Engineer: The target is an AsnC family transcriptional regulator from an unclassified Mesorhizobium, possibly a single domain: MQGSRTARVPRPIFEGSITGVFVEVRLDHTAPHVFDRFAEAVAKAPEIIECHMVIGGFDYLVKARIADMATFQEFLQRVILPLPGVRETHRFASIGDVKPDALLPL

The binder starts as this nanobody: DVQLVESGGGSVQAGGSLRLSCAASGRISSDDIMAWFRQAPGKEREFVVAIWLGSGSTSYADSVKGRFTISVDNAKDTVYLQMNSLKPEDTAVYYCAAWVLLPDGLSRRRYWGLGTQVTVSS

Predicted complex (target, then binder):
């Protein structure tokens, strides 16, 4: 029975943690060859360590290695938003690793 | 909704300068990112520059670094693109874009302007 006091708040990863940030990406499907062009551009972006085409309300799940949230702002602006066809993004970050034997160190 | 209107396009000789404007109306705030893209005939629309309205942080495509400068007015509803040392390969329709932070505080949606033509002759 741990207390619920504020002193036990876990440190958020965007306050200097070295961990992963995930971005859901939706593309503009009306742009010609957009999926191929997006994939080609992602392959040339070393900041993106994983990119998965998904089924579930968005098109790609992107994982990036980000040192803190200030660095994420530049990553979003410089790397993600210029990619071909990006119409909508949604970000979230890992603040805990529940099953670590499935993850690689950052 | 956000509405973006570009102006300032035109024709200029190589080596010349132009200044583009993009007036934003609707819900634009310091949380948003404004950008310029361009599309030359027969080519894909490509990124030129972005600015985060709150911090003033900028990022430029390599092809325009040192020649183009983005800025924003005090009310943060108009962005400018100063284009110096223009080259024929800069000829394109220039589109203003806004990446608006949605109410969930996590998602961003892009809006396009209508575009303005820039023609640089040799």
């Amino acid at each position: 029975m741990q207390g619920s006091r504020t002193a036990r708040v876990p440190r958020p990863i965007f306050e200097g943690s070295i961990t992963g940030v995930f971005v859901e990406v939706r593309l503009d499907h009306t742009a010609p060859h957009v999926f191929d062009r997006f994939a080609e551009a992602v392959a040339k972006a070393p900041e993106i360590i994983e990119c998965h085409m998904v089924i579930g309300g968005f098109d790609y799940l992107v994982k990036a290695r980000i040192a803190d949230m200030a660095t994420f702002q530049e990553f979003l602006q410089r790397v993600i938003l210029p990619l071909p066809g990006v119409r909508e993004t949604h970000r979230f970050a890992s603040i805990g690793d529940v099953k670590p034997d499935a993850l690689l160190p950052l | 909704d956000v509405q973006l209107v570009e102006s300032g396009g035109g024709s200029v000789q190589a080596g010349g300068s132009l200044r583009l404007s993009c007036a934003a109306s609707g819900r634009i705030s310091s949380d948003d990112i404004m950008a310029w893209f361009r599309q030359a005939p027969g080519k894909e629309r490509e990124f030129v520059v972005a600015i985060w309205l709150g911090s003033g942080s900028t990022s430029y495509a390599d092809s325009v670094k040192g020649r183009f400068t983005i800025s924003v007015d005090n009310a943060k509803d108009t962005v400018y693109l100063q284009m110096n040392s223009l080259k024929p390969e800069d000829t394109a329709v220039y589109y203003c874009a806004a990446w608006v932070l949605l109410p969930d505080g996590l998602s961003r949606r892009r809006y396009w302007g209508l575009g303005t033509q820039v023609t640089v002759s040799s």

How does it sit?

Analyst: With both chains numbered sequentially, the binder's CDR3 pairs backbone to backbone with the target strand R87 to R91. CDR1, CDR2 and part of the framework meet the target's helical surface around Q73, Q77 and L81. Every structure and change in binding here is computed, not measured.

Engineer: The first trial is I33L/S107F. I33 packs against target L81, and S107 hydrogen-bonds to target H90. What happens?

Analyst: It ranks lower than the start, our baseline, and has no reliable pose. Phenylalanine cannot make serine's side-chain hydrogen bond, though either replacement could be responsible.

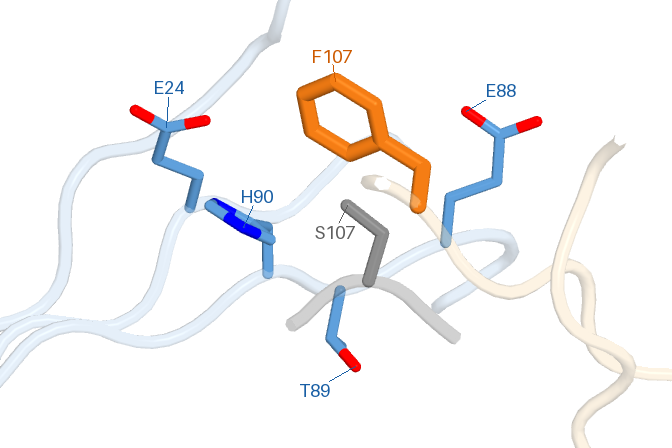
S107F beside target E88, T89 and H90, with the old side chain gray, the new one orange and the target's residues blue. Each close-up shows one of several predicted models, with close polar atoms joined by dashes; the text counts only contacts that most of the models share.

Engineer: What about S59Y? This CDR2 serine hydrogen-bonds to target Q77 and rests against target R78.

Analyst: It is predicted to bind worse, with an uncertain placement. Tyrosine keeps a hydroxyl but probably holds it too far out.

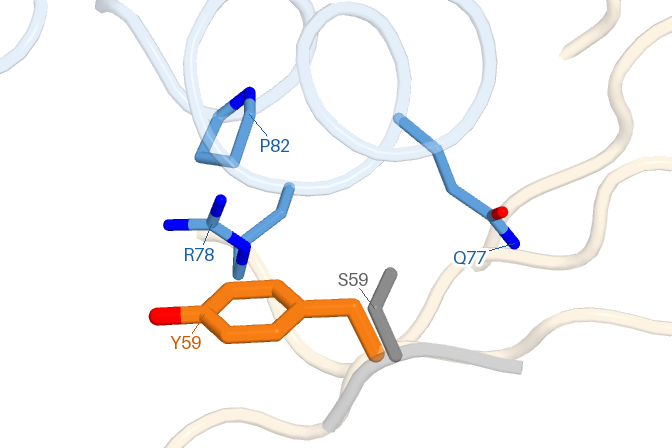
S59Y near target Q77, R78 and P82.

Engineer: R110, in CDR3, forms a salt bridge with target D28, hydrogen-bonds to the target's V86 backbone and pairs with its R87. How does R110L fare?

Analyst: The modelled interaction gets stronger, and this becomes the baseline. Leucine keeps the backbone pairing and packs against target L81 and R87. Binder F37 and F47 now reach L81 too, while binder W99 shifts from target V86 and R87 toward L76. Enclosing L81 in nonpolar side chains seems worth more than the salt bridge.

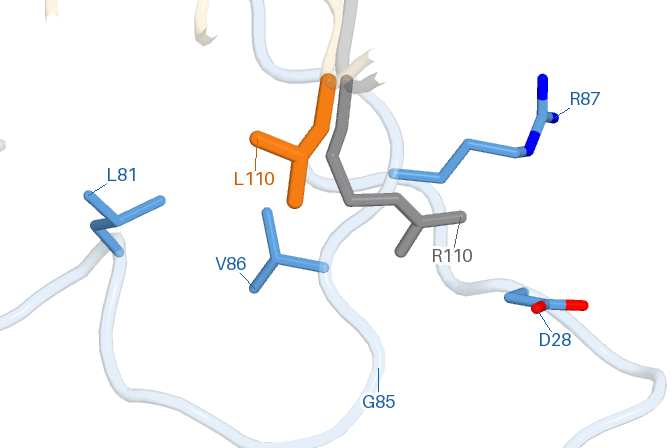
R110L among target D28, L81, V86 and R87.

Engineer: Next is S57T/L106G. S57 hydrogen-bonds to target Q77 through the backbone, while L106 lies against target H90 and R91 and pairs with R91's backbone.

Analyst: It ranks far lower, without a dependable pose. Glycine removes the packing side chain and may loosen the strand, but threonine's share is unknown.

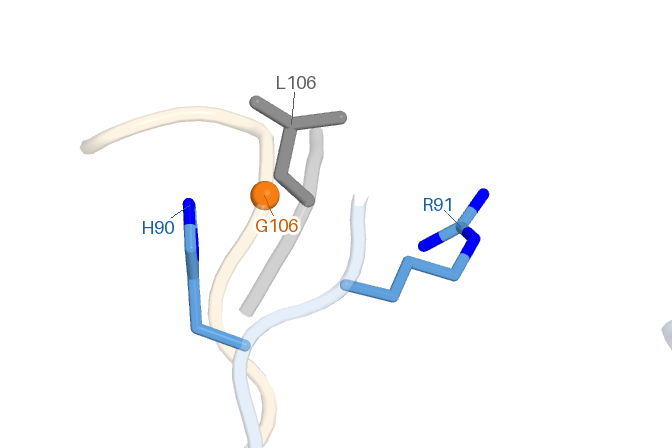
L106G beside target H90 and R91.

Engineer: And S57N/L102V, changing that serine and a CDR3 leucine that only grazes target E88?

Analyst: The pair is predicted to impair binding severely. No clear pose emerges, and this trial cannot separate the two.

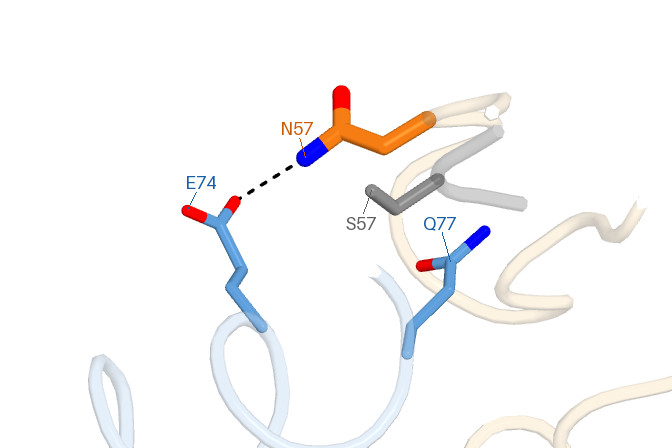
S57N near target E74 and Q77.

Engineer: In A35Y/R109G, the alanine just brushes target L81. The arginine forms a salt bridge with target E88, though it sits near the like charge of target R87.

Analyst: Predicted binding is worse, and the pose is unresolved. Tyrosine might crowd L81, or losing the salt bridge might be the cost.

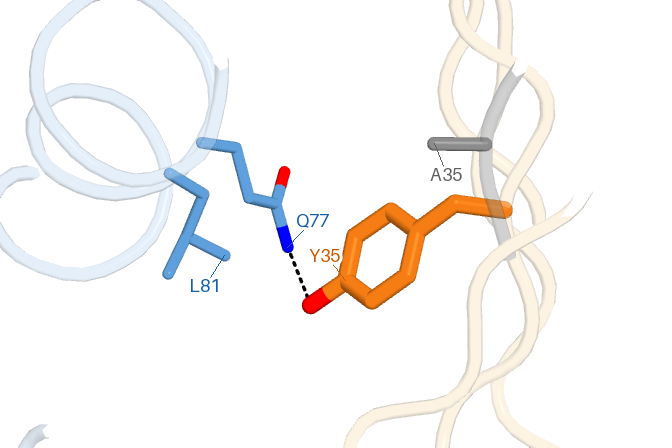
A35Y near target Q77 and L81.

Engineer: What does T58I/D104P do? T58 has only slight contact with target Q77, as does D104 with target H90.

Analyst: It ranks lower, with no trustworthy pose. Such marginal contacts don't explain that, though proline could distort CDR3.

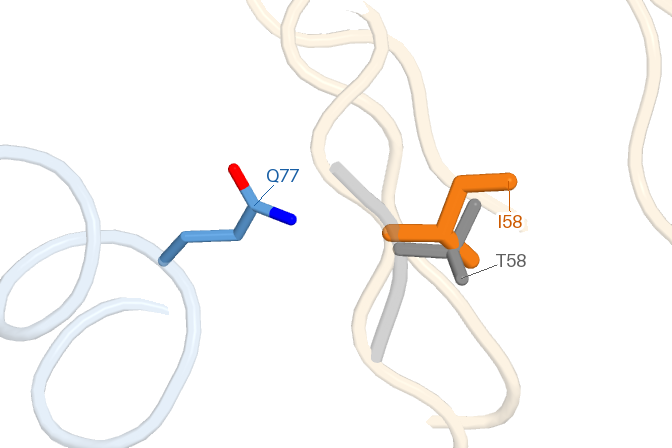
T58I beside target Q77.

Engineer: How about L102K alone, at the leucine skimming target E88?

Analyst: It is predicted to be very harmful, and the binder finds no settled position. A positive charge near glutamate sounds attractive, but leucine may be supporting the loop's own shape.

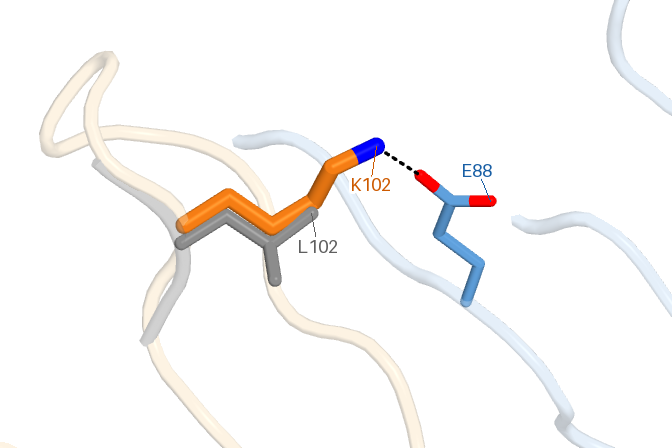
L102K near target E88.

Engineer: L106G/R108F changes two residues that pair with the target's backbone, L106 at R91 and R108 at T89.

Analyst: The modelled interaction gets much weaker, with no convincing pose. Both designs carrying L106G fare badly, which casts suspicion on glycine without isolating it.

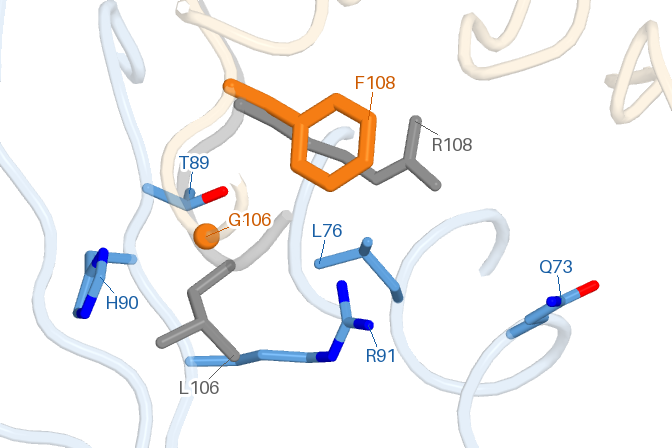
L106G/R108F with target Q73, L76, T89, H90 and R91.

Engineer: And L102A/R108F, at the leucine by target E88 and the arginine paired with target T89?

Analyst: It ranks far below the baseline and cannot be placed reliably. Shrinking L102 might undermine the loop, but phenylalanine could contribute.

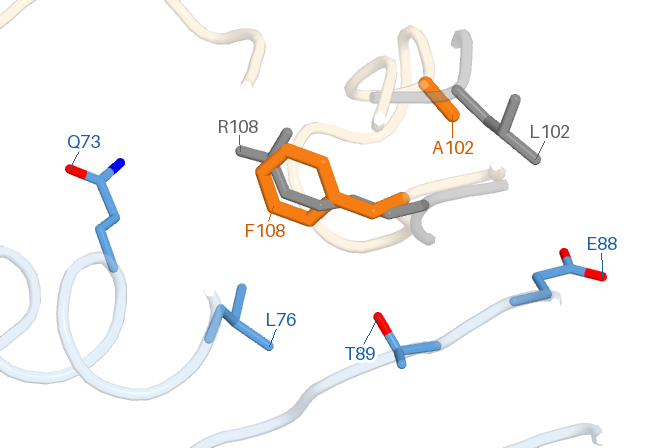
L102A/R108F with target Q73, L76, E88 and T89.

Engineer: Now G105R/R109P. The glycine hardly meets target R91, and R109 has its salt bridge to target E88.

Analyst: It is predicted to bind far worse, and its pose is uncertain. Proline removes the charge and may bend the pairing strand, while the new arginine could repel target R91.

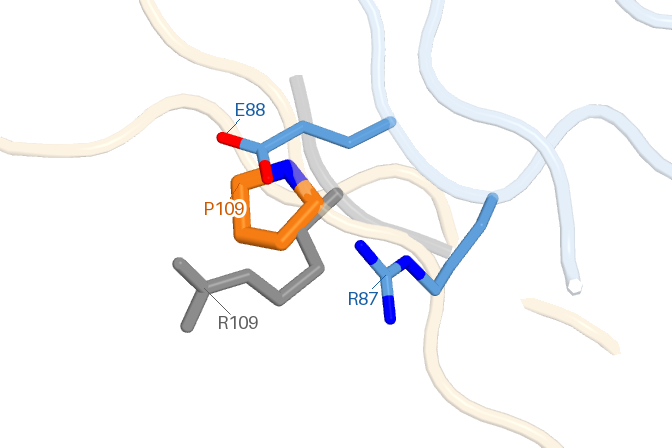
R109P beside target R87 and E88.

Engineer: W52H/W99F replaces two tryptophans. W52 lies against target Q73, and W99 against target L76, I80, L81 and T89.

Analyst: That is predicted to improve binding greatly, and both join the baseline. H52 keeps the Q73 contact and gains a backbone hydrogen bond to target Q77. F99 still packs against L81 and T89, and binder R108 now hydrogen-bonds to Q73. Smaller rings may let the surfaces fit more closely, though neither earns the credit alone.

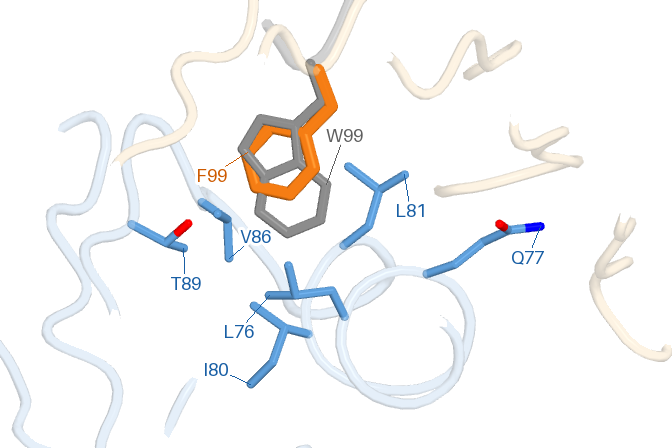
W99F among target L76, I80, L81 and T89.

Engineer: What of A50Q/H52Y? Both CDR2 residues have backbone hydrogen bonds to target Q77. A50 also packs against it, and H52 against target Q73.

Analyst: It ranks much lower and lacks a credible pose. Both side chains grow, so crowding against the helix is plausible.

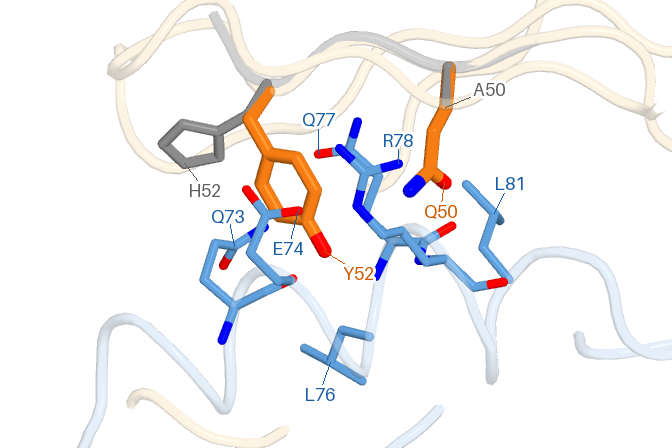
A50Q/H52Y laid onto the earlier design's pose, near target Q73, Q77 and R78.

Engineer: Take R108F/L110K. R108 hydrogen-bonds to target Q73 and pairs with target T89, while L110 packs against target L81 and R87.

Analyst: Predicted binding falls sharply, with no firm pose. Lysine would bring charge into the nonpolar cluster around L81, and phenylalanine cannot hydrogen-bond to Q73. Either could matter.

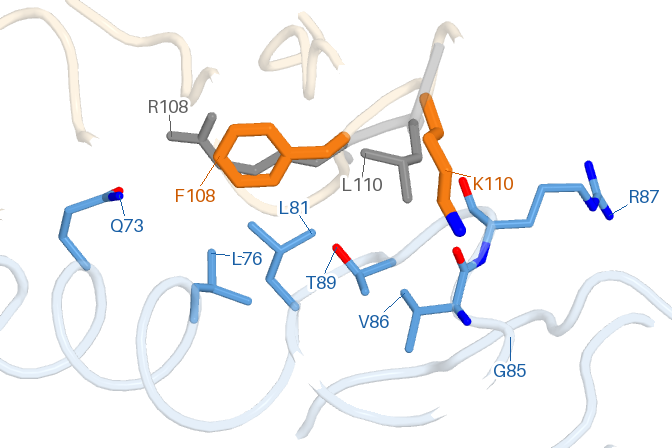
R108F/L110K laid onto the earlier design's pose, near target Q73, L81, R87 and T89.

Engineer: And R108Y alone, at that same contact with target Q73 and T89?

Analyst: It is predicted to be harmless but no gain, so the baseline stays. Tyrosine keeps both hydrogen bonds and adds packing against target L76. Arginine's charge appears dispensable here.

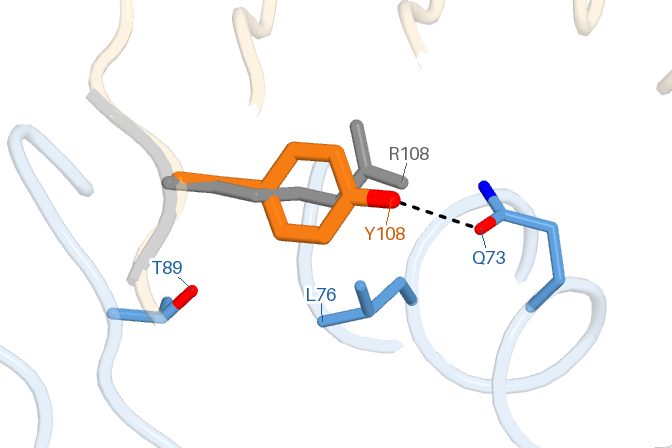
R108Y among target Q73, L76 and T89.

Engineer: H52T/R108W changes two residues touching target Q73. H52 also bonds to target Q77, and R108 to target T89.

Analyst: It ranks about level and is not carried forward. Threonine adds another hydrogen bond to Q77, and tryptophan packs against target F72 and L76 while keeping the T89 pairing. Both lose Q73, and binder A50 and S57 lose hydrogen bonds to target Q77 and E74, respectively. Gains and losses may cancel.

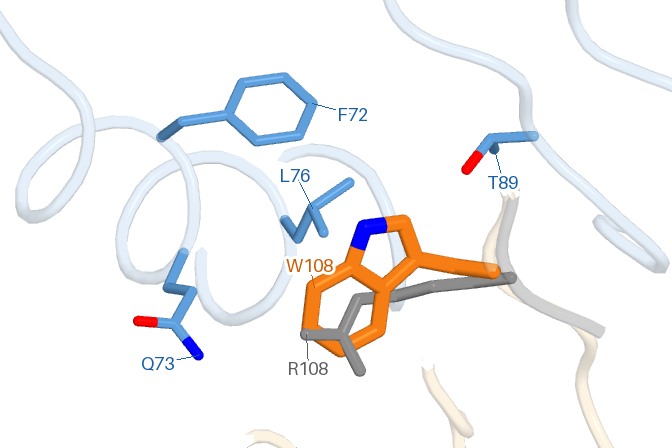
R108W among target F72, Q73, L76 and T89.

Engineer: What about D32S/L110R? D32, in CDR1, has no consistent target contact, and L110 sits against target L81 and R87.

Analyst: The modelled interaction gets far weaker. Arginine recovers the salt bridge to target D28, but it and binder F37 and F47 no longer touch L81. S32 stays off the target. This mirrors R110L, so the broken cluster is the likelier cause.

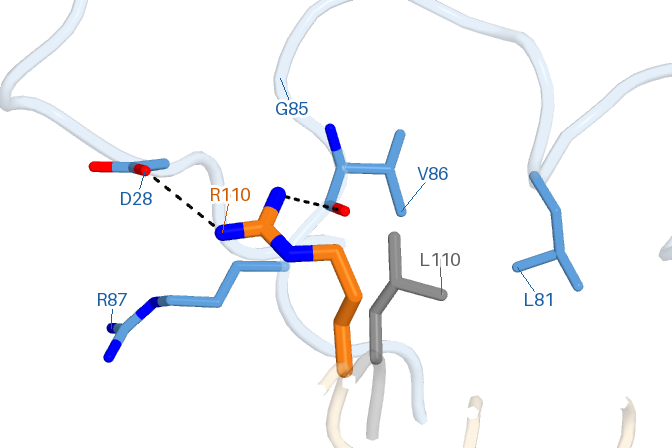
L110R among target D28, L81, V86 and R87.

Engineer: And L102V by itself, trimming the leucine at the edge of target E88?

Analyst: It is predicted to bind much worse. Valine makes no lasting target contact, and the hydrogen bonds from binder S59 to target Q77 and binder R108 to target Q73 disappear. Since the designs with lysine or alanine here also suffer, leucine probably helps organize CDR3.

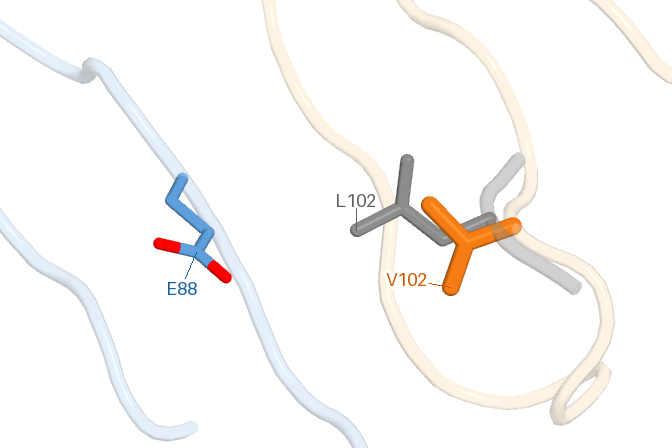
L102V near target E88.

Engineer: Then I33H/R108Y. In this baseline, I33 rests against target Q77, and R108 bonds to target Q73 and T89.

Analyst: The pair is predicted to be helpful and becomes the baseline. H33 hydrogen-bonds to both Q73 and Q77, and Y108 keeps its bonds and packs against target L76, although binder A50 loses its hydrogen bond to Q77. R108Y alone is neutral, so the gain probably comes from histidine suiting the two glutamines, perhaps with tyrosine's help.

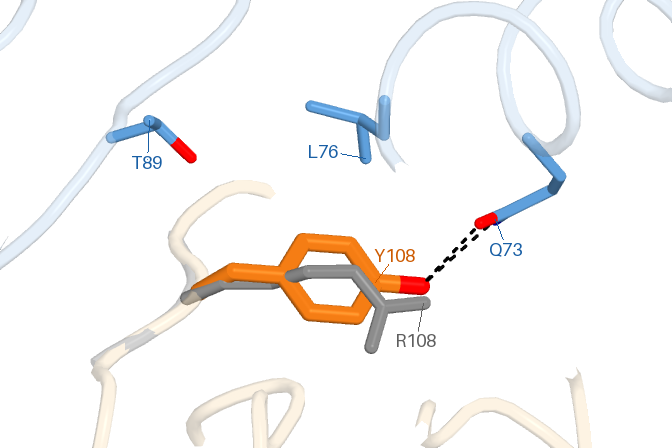
R108Y, from I33H/R108Y, among target Q73, L76 and T89.

Engineer: Which design is best overall?

Analyst: That last one, carrying I33H/W52H/W99F/R108Y/R110L. It ranks far above the start and has a confidently predicted interface: DVQLVESGGGSVQAGGSLRLSCAASGRISSDDHMAWFRQAPGKEREFVVAIHLGSGSTSYADSVKGRFTISVDNAKDTVYLQMNSLKPEDTAVYYCAAFVLLPDGLSYRLYWGLGTQVTVSS

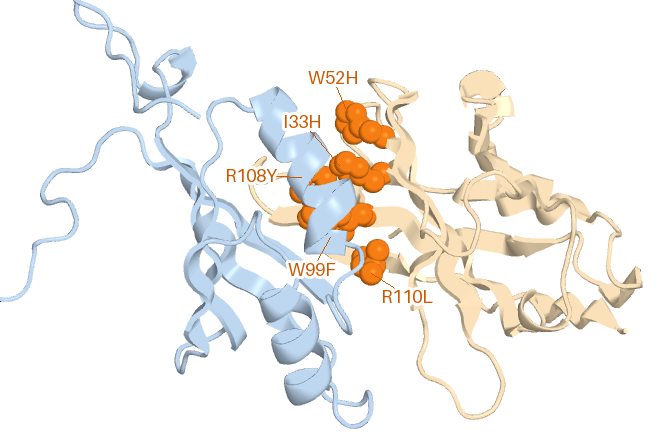
The whole final complex, with the target pale blue, the binder pale orange and the side chains that differ from the start as orange spheres.

Engineer: So what does this target want from a binder?

Analyst: The predictions favor nonpolar side chains around target L81, supplied by binder F37, F47, F99 and L110. Target Q73 and Q77 suit compact hydrogen-bonding partners, with histidines at binder 33 and 52, serines at 57 and 59, and a small alanine alongside at 50.

Along the target strand, they favor backbone pairing through binder 106, 108 and 110. Leucine suits 106, while 108 accepts arginine, tyrosine or, alongside H52T, tryptophan. The best design also keeps binder S107 bonded to target H90, and salt bridges from binder R109 to target E88 and binder E44 to target R37.

They argue against positive charge at binder 110, tyrosine at 59, and replacing L102, however little it touches the target. Glycine or proline in the pairing stretch and extra bulk at 50 and 52 also look unfavorable, though that evidence comes only from paired replacements.